The binder, a nanobody, covered a surface made of loops, a short stretch of strand and one side of a helix on an Activator of Hsp90 ATPase homologue 1/2-like C-terminal domain-containing protein from Microbacteriaceae. All structures and binding outcomes here were computed, and none was measured.

Target sequence: MLVTASPEHAFALFTERIGDWWPLARFGVFGDGTVAFEERLIVERSGDRESVWGEVTSWEPPGALGFTWHPGYGSGHATDVRVTFEAAGEQTLVTLVHSGWERMTDPQAARREYGNGWPAVLAGFAALAMSS

Starting binder: QVQLQESGGGSVQAGGSLRLSCVASGSTFSIRVTDWYRQAPGKQRELVAGILGDGSTSYGDFVKGRFTISRDNAKNTVYLQMDSLKPEDTAVYYCAARAAFPGDGALDYWGHGTQVTVSS

Predicted starting complex, target first:
């Protein structure tokens, strides 16, 4: 997707401001709390409950970020997400690649569900990038 | 879609035990947390216990070690073992599940409830 921001700004919004753009009510484990990058983890919190969504595997600002993905379940079934931020004139091309589906209980169903879900989530990111 | 069916409710004397079961069917791969709630007449619904897909658990303060939540993934079943039951545990017990990151978003699913009655 193309966003109207520099790679540096897009990376910062994606990471430092994830709690501002992630639509938790629809796309959270608990849905009523907060989410943030904490000590190389992505953590959703709701009251005294927490869910680690994933662990950072690469941190290459401003151009790339990688993390494991297992919201609400153990890391033994984790998939992998890689996000890249490539300059495209005055904009940035943000690409998300989700892989490792064979490790999930029902890979085809999961792949189909995330194929619908990722665009909806990333629309929130794009909207934040446009307004800042 | 997910459908939840509770069972195991009934009447028991104080100090007794019951095991509730919640069987999930449908698109169960998307369930990330399953909770037991209870509601007594004239009271607000309250969280009894919860279990995440990673096996981590949480309990309401009133439980004080008397109840244990567990899961059998092969049977898509979450259990609530209730020991040392008291008359104040009398309520309808509901199973609830939240699916995270399904197609168009997270959905909350609820069972129909099962009555637990504890007589003194």
């Amino acid at each position: 997707m193309l966003v109207t921001a520099s790679p540096e700004h897009a990376f910062a919004l994606f990471t430092e401001r994830i709690g501002d753009w992630w639509p938790l009510a629809r796309f959270g484990v608990f849905g009523d709390g907060t989410v943030a990058f904490e000590e190389r983890l992505i953590v959703e919190r709701s009251g005294d409950r927490e869910s680690v969504w994933g662990e950072v595997t690469s941190w290459e600002p401003p151009g790339a970020l990688g993390f494991t993905w297992h919201p609400g379940y153990g890391s033994g079934h984790a998939t992998d997400v890689r996000v890249t931020f490539e300059a495209a004139g005055e904009q940035t091309l943000v690409t998300l690649v989700h892989s490792g589906w064979e490790r999930m209980t029902d890979p085809q169903a999961a792949r189909r569900e995330y194929g619908n879900g990722w665009p909806a989530v990333l629309a929130g990111f794009a909207a934040l990038a446009m307004s800042s | 879609q997910v459908q939840l069916q509770e069972s195991g409710g009934g009447s028991v004397q104080a100090g007794g035990s019951l095991r509730l079961s919640c069987v999930a069917s449908g698109s169960t791969f998307s369930i990330r947390v399953t909770d037991w709630y209870r509601q007594a007449p004239g009271k607000q619904r309250e969280l009894v216990a919860g279990i995440l897909g990673d096996g981590s658990t949480s309990y309401g303060d009133f439980v004080k070690g008397r109840f244990t939540i567990s899961r059998d993934n092969a049977k898509n079943t979450v259990y609530l073992q209730m020991d040392s039951l008291k008359p104040e545990d009398t309520a309808v017990y509901y199973c609830a599940a939240r699916a995270a990151f399904p197609g168009d978003g997270a959905l909350d699913y609820w069972g129909h409830g099962t009555q637990v009655t504890v007589s003194s």

Numbering is sequential along each chain, without an antibody scheme. Mutations always belong to the binder. Each candidate was built on and compared with the reference, the best design up to that point.

## Candidate 1

The p.Ser58Asn/p.Pro102Leu variant was expected to bind about as well as the reference, the starting design. In CDR2, Asn58 rested against target Arg49 as serine had. In CDR3, Leu102 packed on target Glu113, which proline had only grazed, but a greasy side chain probably gains little from a charged partner. Neither mutation was kept.

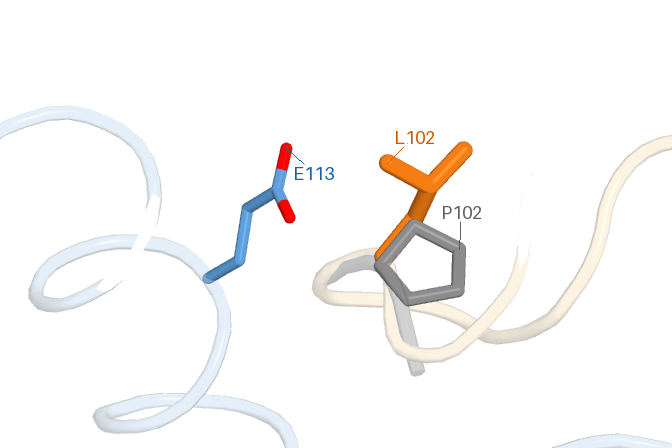
p.Pro102Leu beside target Glu113, with the old side chain gray, the new one orange and target residues blue. Here and below, any dashes link polar atoms that lie close in one sampled model; the text counts only contacts that most of the models share.

## Candidate 2

Relative to the reference, p.Phe101Asn/p.Gly103Ala weakened the predicted association and was discarded. In CDR3, Phe101 had nestled among target Trp22, Phe27, Tyr114, Gly117, Trp118 and Val121, while the Gly103 backbone hydrogen-bonded to target Glu113. The variant could not be placed reliably. A small polar amide plausibly suited that aromatic pocket poorly.

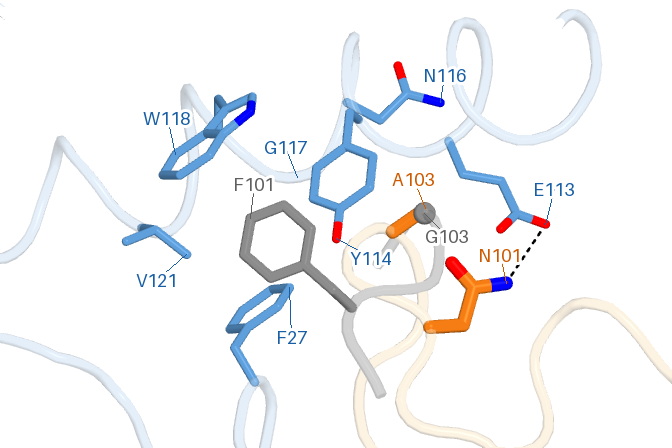
p.Phe101Asn/p.Gly103Ala with target Phe27, Glu113, Tyr114, Trp118 and Val121.

## Candidate 3

In the model, the p.Asp35Ile/p.Asp54Gly/p.Ser58Asp variant engaged the target far less strongly than the reference did, and was dropped. Its position on the target was uncertain. Isoleucine could not keep the salt bridge from CDR1 Asp35 to target Arg49, and Asp58 evidently did not compensate. Glycine also removed the CDR2 side chain that had leaned on target Tyr73.

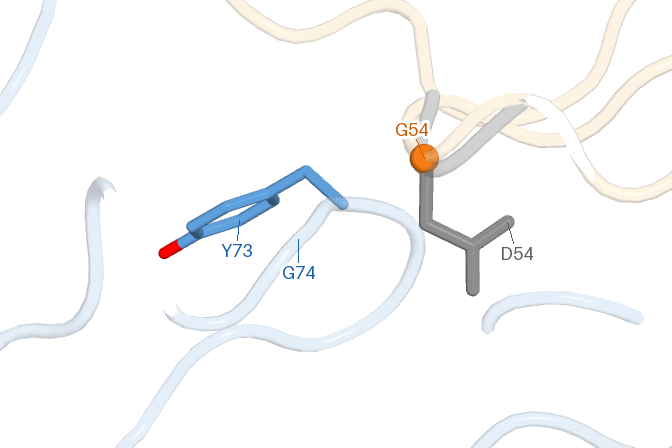
p.Asp54Gly near target Tyr73 and Gly74, with the variant laid onto the reference pose.

## Candidate 4

The p.Phe29Ser/p.Pro102Arg/p.Ala106Ser variant was predicted to bind about as tightly as the reference, which stayed in place. CDR1 residue 29 gave up its packing on target Ala109, Ala110 and Glu113, and Arg102 only brushed that glutamate. In CDR3, Ser106 kept the backbone bond to target Arg26 and added hydrogen bonds to the target's Arg26 and Gly28 backbone. Gains and losses may have cancelled.

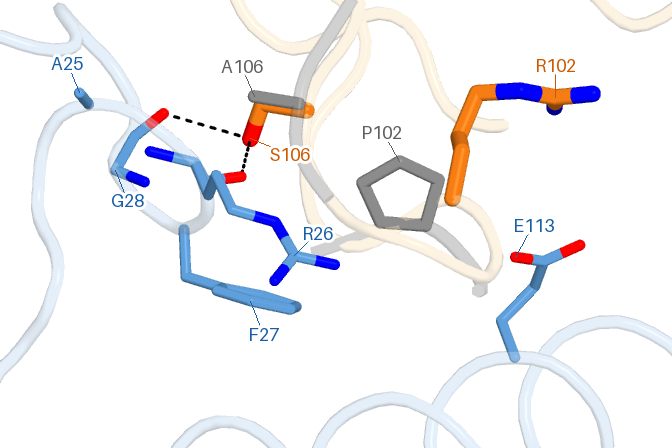
p.Pro102Arg/p.Ala106Ser with target Arg26, Phe27, Gly28 and Glu113.

## Candidate 5

Against the reference, p.Arg32His/p.Val33Leu/p.Asp35Leu greatly weakened the computed association and was set aside. No dependable pose emerged for this CDR1 variant. Arg32 had lain across target Val29, Pro71, Gly72 and Tyr73, bonding to the Pro71 backbone, and histidine probably lacked the reach. Val33 had made little contact, but Leu35 forfeited the charge pairing with target Arg49.

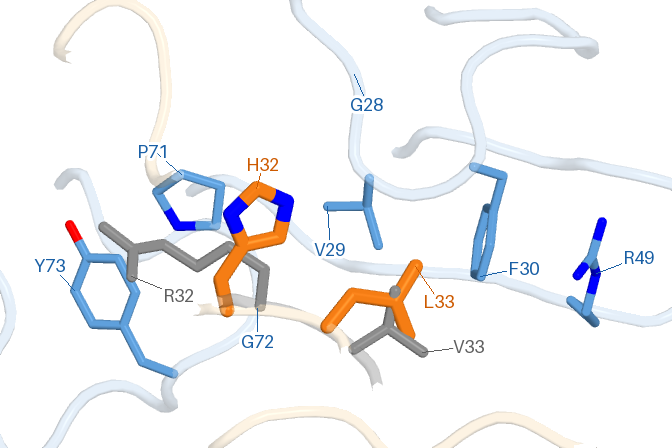
p.Arg32His/p.Val33Leu with target Val29, Arg49, Pro71, Gly72 and Tyr73.

## Candidate 6

The p.Gly53Tyr/p.Ala106Val variant was modelled as engaging the target much less strongly than the reference did, and was not kept. CDR2 Gly53 and CDR3 Ala106 had made backbone hydrogen bonds to target Gly72 and Arg26, respectively. Added bulk at either spot may have disturbed this close approach, but without a trustworthy pose the cause stayed open.

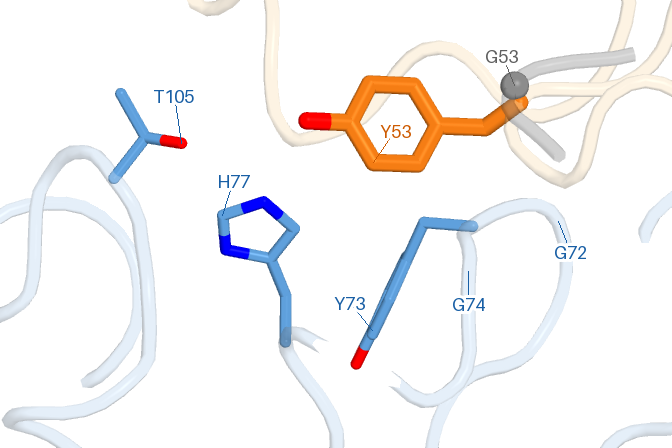
p.Gly53Tyr near target Gly72, Tyr73 and Gly74.

## Candidate 7

The p.Phe101Pro/p.Gly103Ala variant was expected to bind more tightly than the reference, and replaced it. Pro101 traded most of phenylalanine's partners for packing on target Phe27, Gly28, Val29, Trp53, Trp69 and Pro71, with a backbone hydrogen bond to Trp69. Ala103 lay against target Tyr114, and binder Ser30 took up a hydrogen bond to target Glu113.

Candidate 2 differed only in having Asn101, so proline was the better residue there, perhaps because its rigid, nonpolar ring shaped CDR3 to the target's loop.

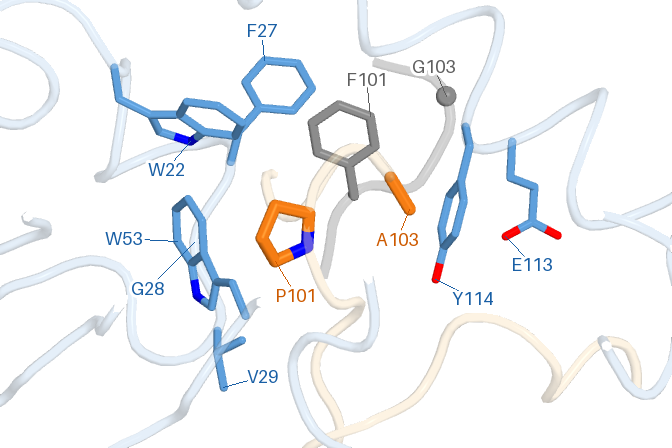
p.Phe101Pro/p.Gly103Ala with target Phe27, Gly28, Val29, Trp53 and Tyr114.

## Candidate 8

Relative to the new reference, p.Ser58Phe/p.Asp104Asn sharply weakened the predicted association and was rejected. Ser58 had hydrogen-bonded to target Arg49, and CDR3 Asp104 had formed a salt bridge with target Arg26. Phenylalanine lacks the hydroxyl and asparagine the charge, so either loss might explain why no convincing complex formed.

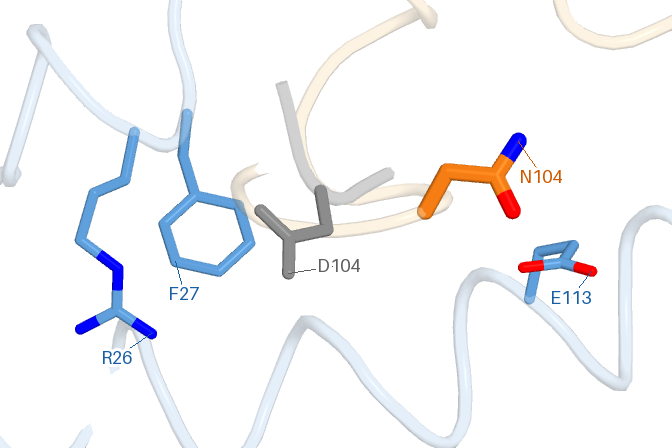
p.Asp104Asn with target Arg26, Phe27 and Glu113.

## Candidate 9

The p.Leu52Ile/p.Ala100Leu/p.Ala103Gly variant engaged the target more strongly than the reference did in the prediction, and became the reference. CDR2 Ile52 kept leucine's contact with target Phe30 and added Gly72. In CDR3, Leu100 covered target Phe27, Gly28 and Val29, where alanine had touched Pro71, while the restored Gly103 only skimmed the surface. Fuller hydrophobic packing probably helped, although no mutation was tested alone.

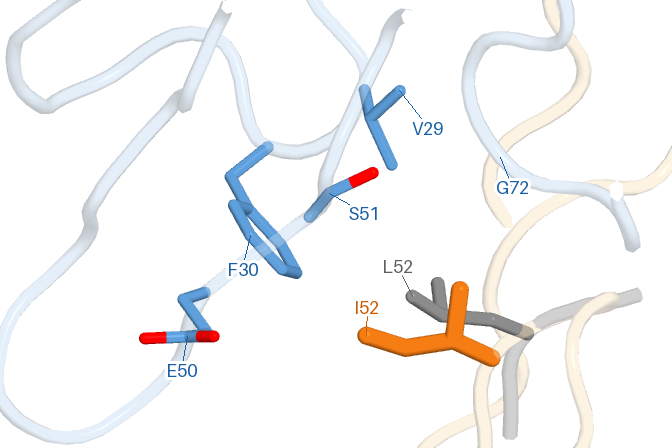
p.Leu52Ile with target Val29, Phe30, Ser51 and Gly72.

## Candidate 10

The p.Arg32Ala/p.Gly105Asp variant was predicted to bind far less tightly than the reference and went no further. Ala32 touched target Val29 instead of Gly72 and Tyr73, and CDR3 Asp105 found no steady partner. Binder Val33, Ile52 and Leu100 also lost contacts, suggesting that the disturbance spread across all the CDRs.

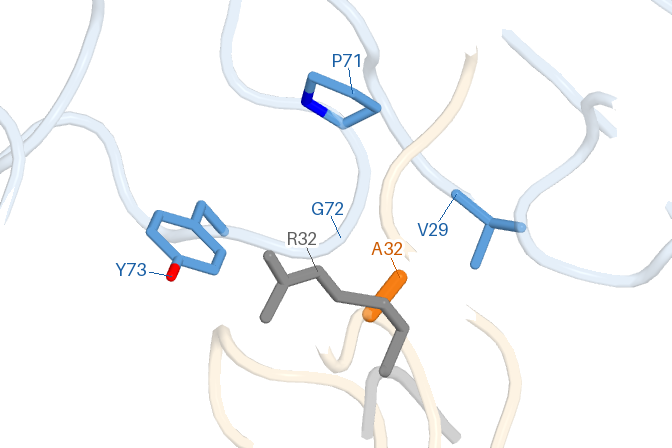
p.Arg32Ala with target Val29, Pro71, Gly72 and Tyr73.

## Candidate 11

Compared with the reference, p.Arg32Leu/p.Ile52Thr/p.Arg98Tyr greatly weakened the modelled association and was abandoned. The pose was unresolved. CDR3 Arg98 had hydrogen-bonded to the backbone of target Ala25, Gly28 and Val29, an arrangement that suits a guanidinium group and that tyrosine could hardly copy. Packing of Arg32 on target Tyr73 and of Ile52 on target Phe30 may also have suffered.

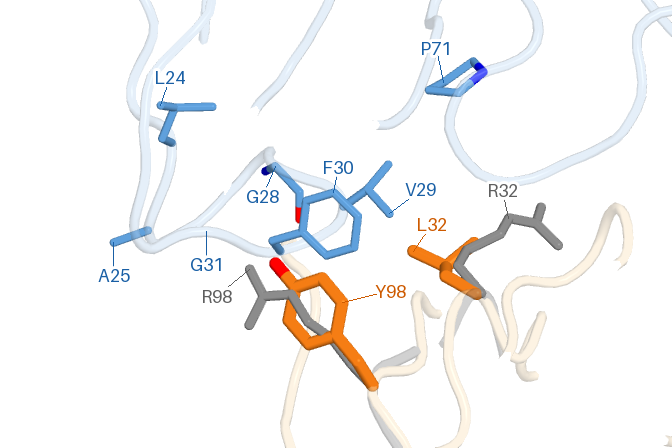
p.Arg32Leu/p.Arg98Tyr with target Ala25, Gly28, Val29, Phe30 and Pro71, the variant laid onto the reference pose.

## Candidate 12

The p.Phe29Ser/p.Gly53Tyr variant was computed to engage the target far more strongly than the reference did, and took its place. Binder residue 29 had no steady contact before or after. Glycine's backbone bond to target Gly72 gave way to Tyr53 packing on target Val29, Ser51, Gly72 and Tyr73 and hydrogen-bonding to Ser51. Binder Arg32 now bonded to the Gly72 backbone.

Tyrosine was the likelier contributor. Its different fate in candidate 6 may have reflected the accompanying Val106 or the earlier loop sequences.

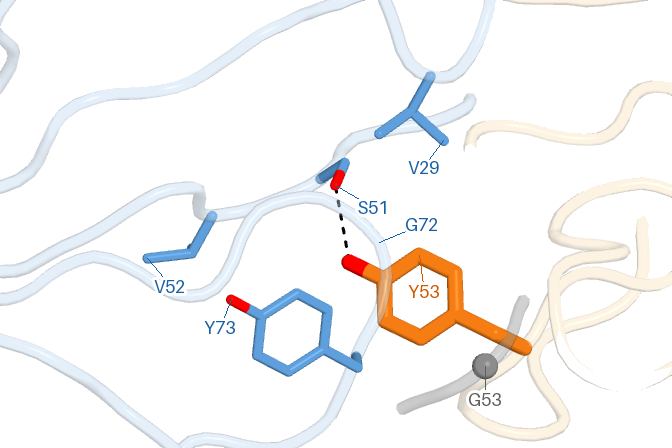
p.Gly53Tyr with target Val29, Ser51, Gly72 and Tyr73.

## Candidate 13

The p.Asp35Val/p.Tyr53Arg/p.Ser58Arg variant was expected to bind much less tightly than the reference and was not retained. It had no reliable placement. The mutations removed both the salt bridge to target Arg49 and the ring lying on target Tyr73. They also put an arginine where Ser58 had touched Arg49, inviting repulsion.

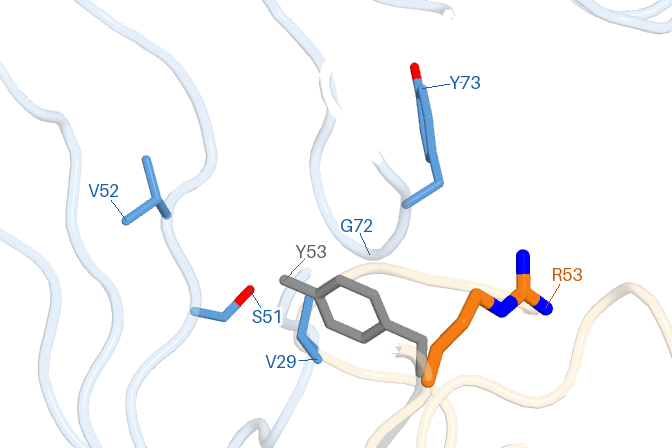
p.Tyr53Arg with target Val29, Ser51, Gly72 and Tyr73, the variant laid onto the reference pose.

## Candidate 14

Relative to the reference, p.Arg32Tyr/p.Arg98Lys markedly weakened the predicted association and was dropped. The model found no secure pose. Lysine kept the charge of Arg98 but probably could not span its backbone partners, target Ala25, Gly28, Val29 and Phe30. Tyr32 may likewise have missed arginine's bond to target Gly72.

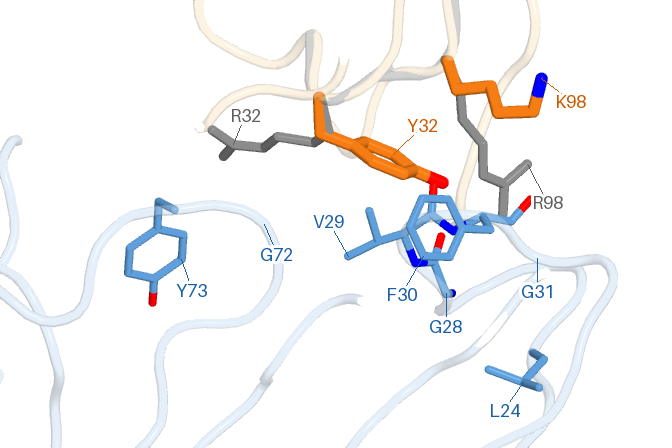
p.Arg32Tyr/p.Arg98Lys with target Gly28, Val29, Phe30 and Gly72, the variant laid onto the reference pose.

## Candidate 15

The p.Arg32Ser/p.Ile52Val variant engaged the modelled target far less strongly than the reference did, and was discarded. The binder shifted. Ser32 met target Val29 and Ser51 instead of Gly72, Val52 came away from target Phe30, and binder Leu100 left target Phe27 and Gly28. The shorter side chains seemed unable to hold the earlier position.

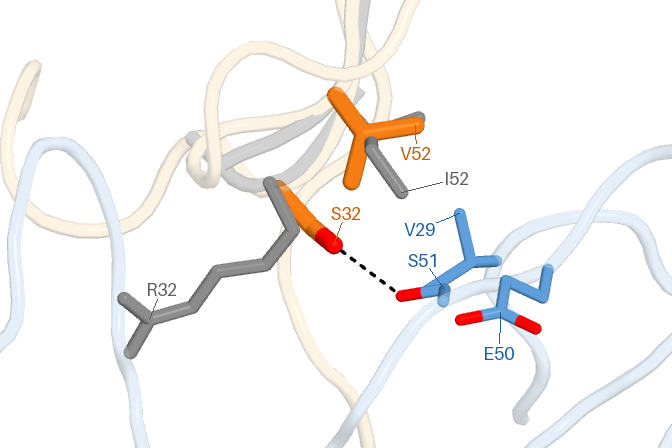
p.Arg32Ser/p.Ile52Val with target Val29, Glu50 and Ser51, the old binder laid onto the new pose.

## Candidate 16

The p.Val33Ile/p.Asp35Asn/p.Gly103Pro variant was predicted to bind far less tightly than the reference, which was retained. No credible pose was obtained. Neutral Asn35 could not form the salt bridge to target Arg49. Ile33 may also have crowded target Val29 and Phe30, where valine had fitted, and Pro103 may have over-stiffened CDR3 beside the target helix.

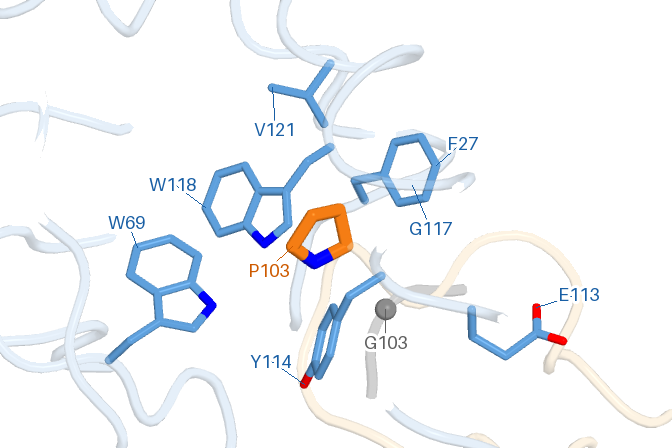
p.Gly103Pro with target Phe27, Glu113, Tyr114 and Gly117.

## Candidate 17

Against the reference, p.Tyr53Phe/p.Pro102Ser/p.Gly105Gln greatly weakened the computed association and was set aside. Lacking the hydroxyl, Phe53 stayed on target Gly72 and Tyr73 but lost Ser51 and Val29. Ser102 touched target Glu113 instead of Met104, and Gln105 packed on target Phe27 while binder Leu100 withdrew from it. Either the lost hydrogen bond or the rearranged CDR3 could have been responsible.

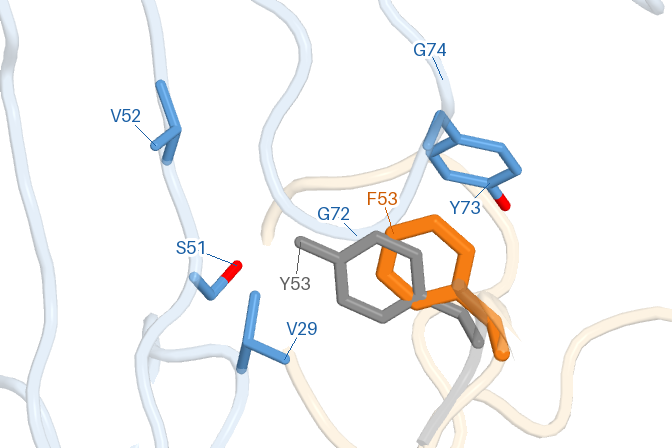
p.Tyr53Phe with target Val29, Ser51, Gly72 and Tyr73.

## Candidate 18

The p.Pro102Val/p.Asp104Arg variant was modelled as engaging the target less strongly than the reference did, and was not kept. Val102 extended proline's contact with target Met104 to Ala110 and Tyr114, and Arg104 replaced an aspartate lying close to the like-charged target Glu113. These seemingly helpful changes did not explain the outcome, though binder Leu100 did lose target Phe27.

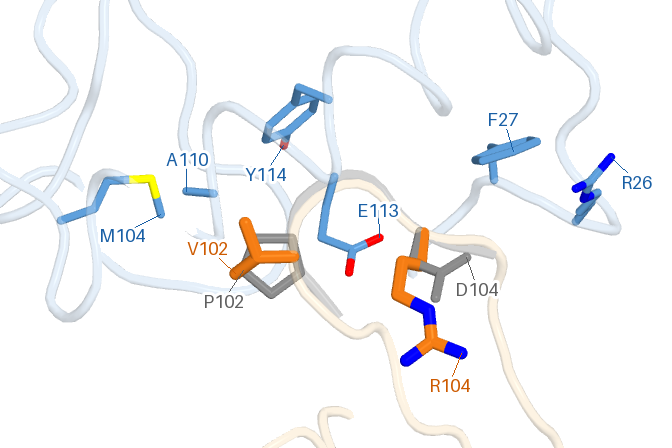
p.Pro102Val/p.Asp104Arg with target Phe27, Met104, Ala110, Glu113 and Tyr114.

## What the predictions favored

Candidate 12 was the best design, with a confidently modelled interface and far stronger predicted binding than the starting binder. It carried p.Phe29Ser/p.Leu52Ile/p.Gly53Tyr/p.Ala100Leu/p.Phe101Pro.

Final binder: QVQLQESGGGSVQAGGSLRLSCVASGSTSSIRVTDWYRQAPGKQRELVAGIIYDGSTSYGDFVKGRFTISRDNAKNTVYLQMDSLKPEDTAVYYCAARALPPGDGALDYWGHGTQVTVSS

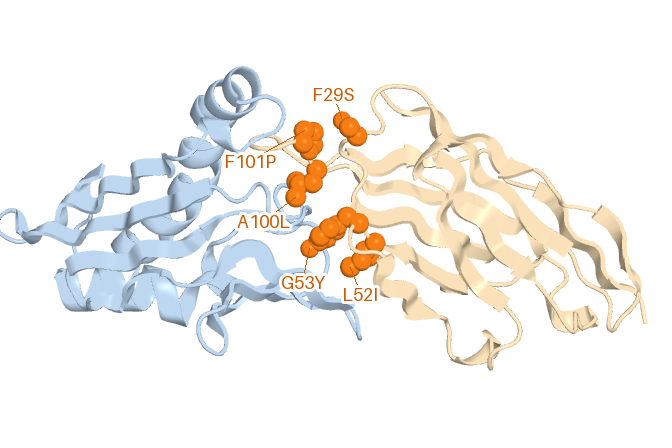
The final complex, with the target pale blue, the binder pale orange and side chains that differ from the start as orange spheres.

The predictions favored a binder that gripped the target's Ala25 to Phe30 loop, with Arg98 donating hydrogen bonds to its backbone and nonpolar Val33, Ile52 and Leu100 covering its side chains. Proline suited binder position 101. Alongside, the models favored a long Arg32 reaching target Gly72, an acidic Asp35 opposite target Arg49, and Tyr53 with its ring on target Tyr73 and a hydrogen bond to Ser51.

Every candidate that replaced binder Arg32, Asp35 or Arg98 was predicted to bind far more weakly, though each carried other mutations too. The predictions also argued against bulky or charged residues at binder position 58 and against shortening residue 52, with the same caveat. Extra contacts along the target helix brought no dependable predicted gain, particularly when Leu100 came off target Phe27.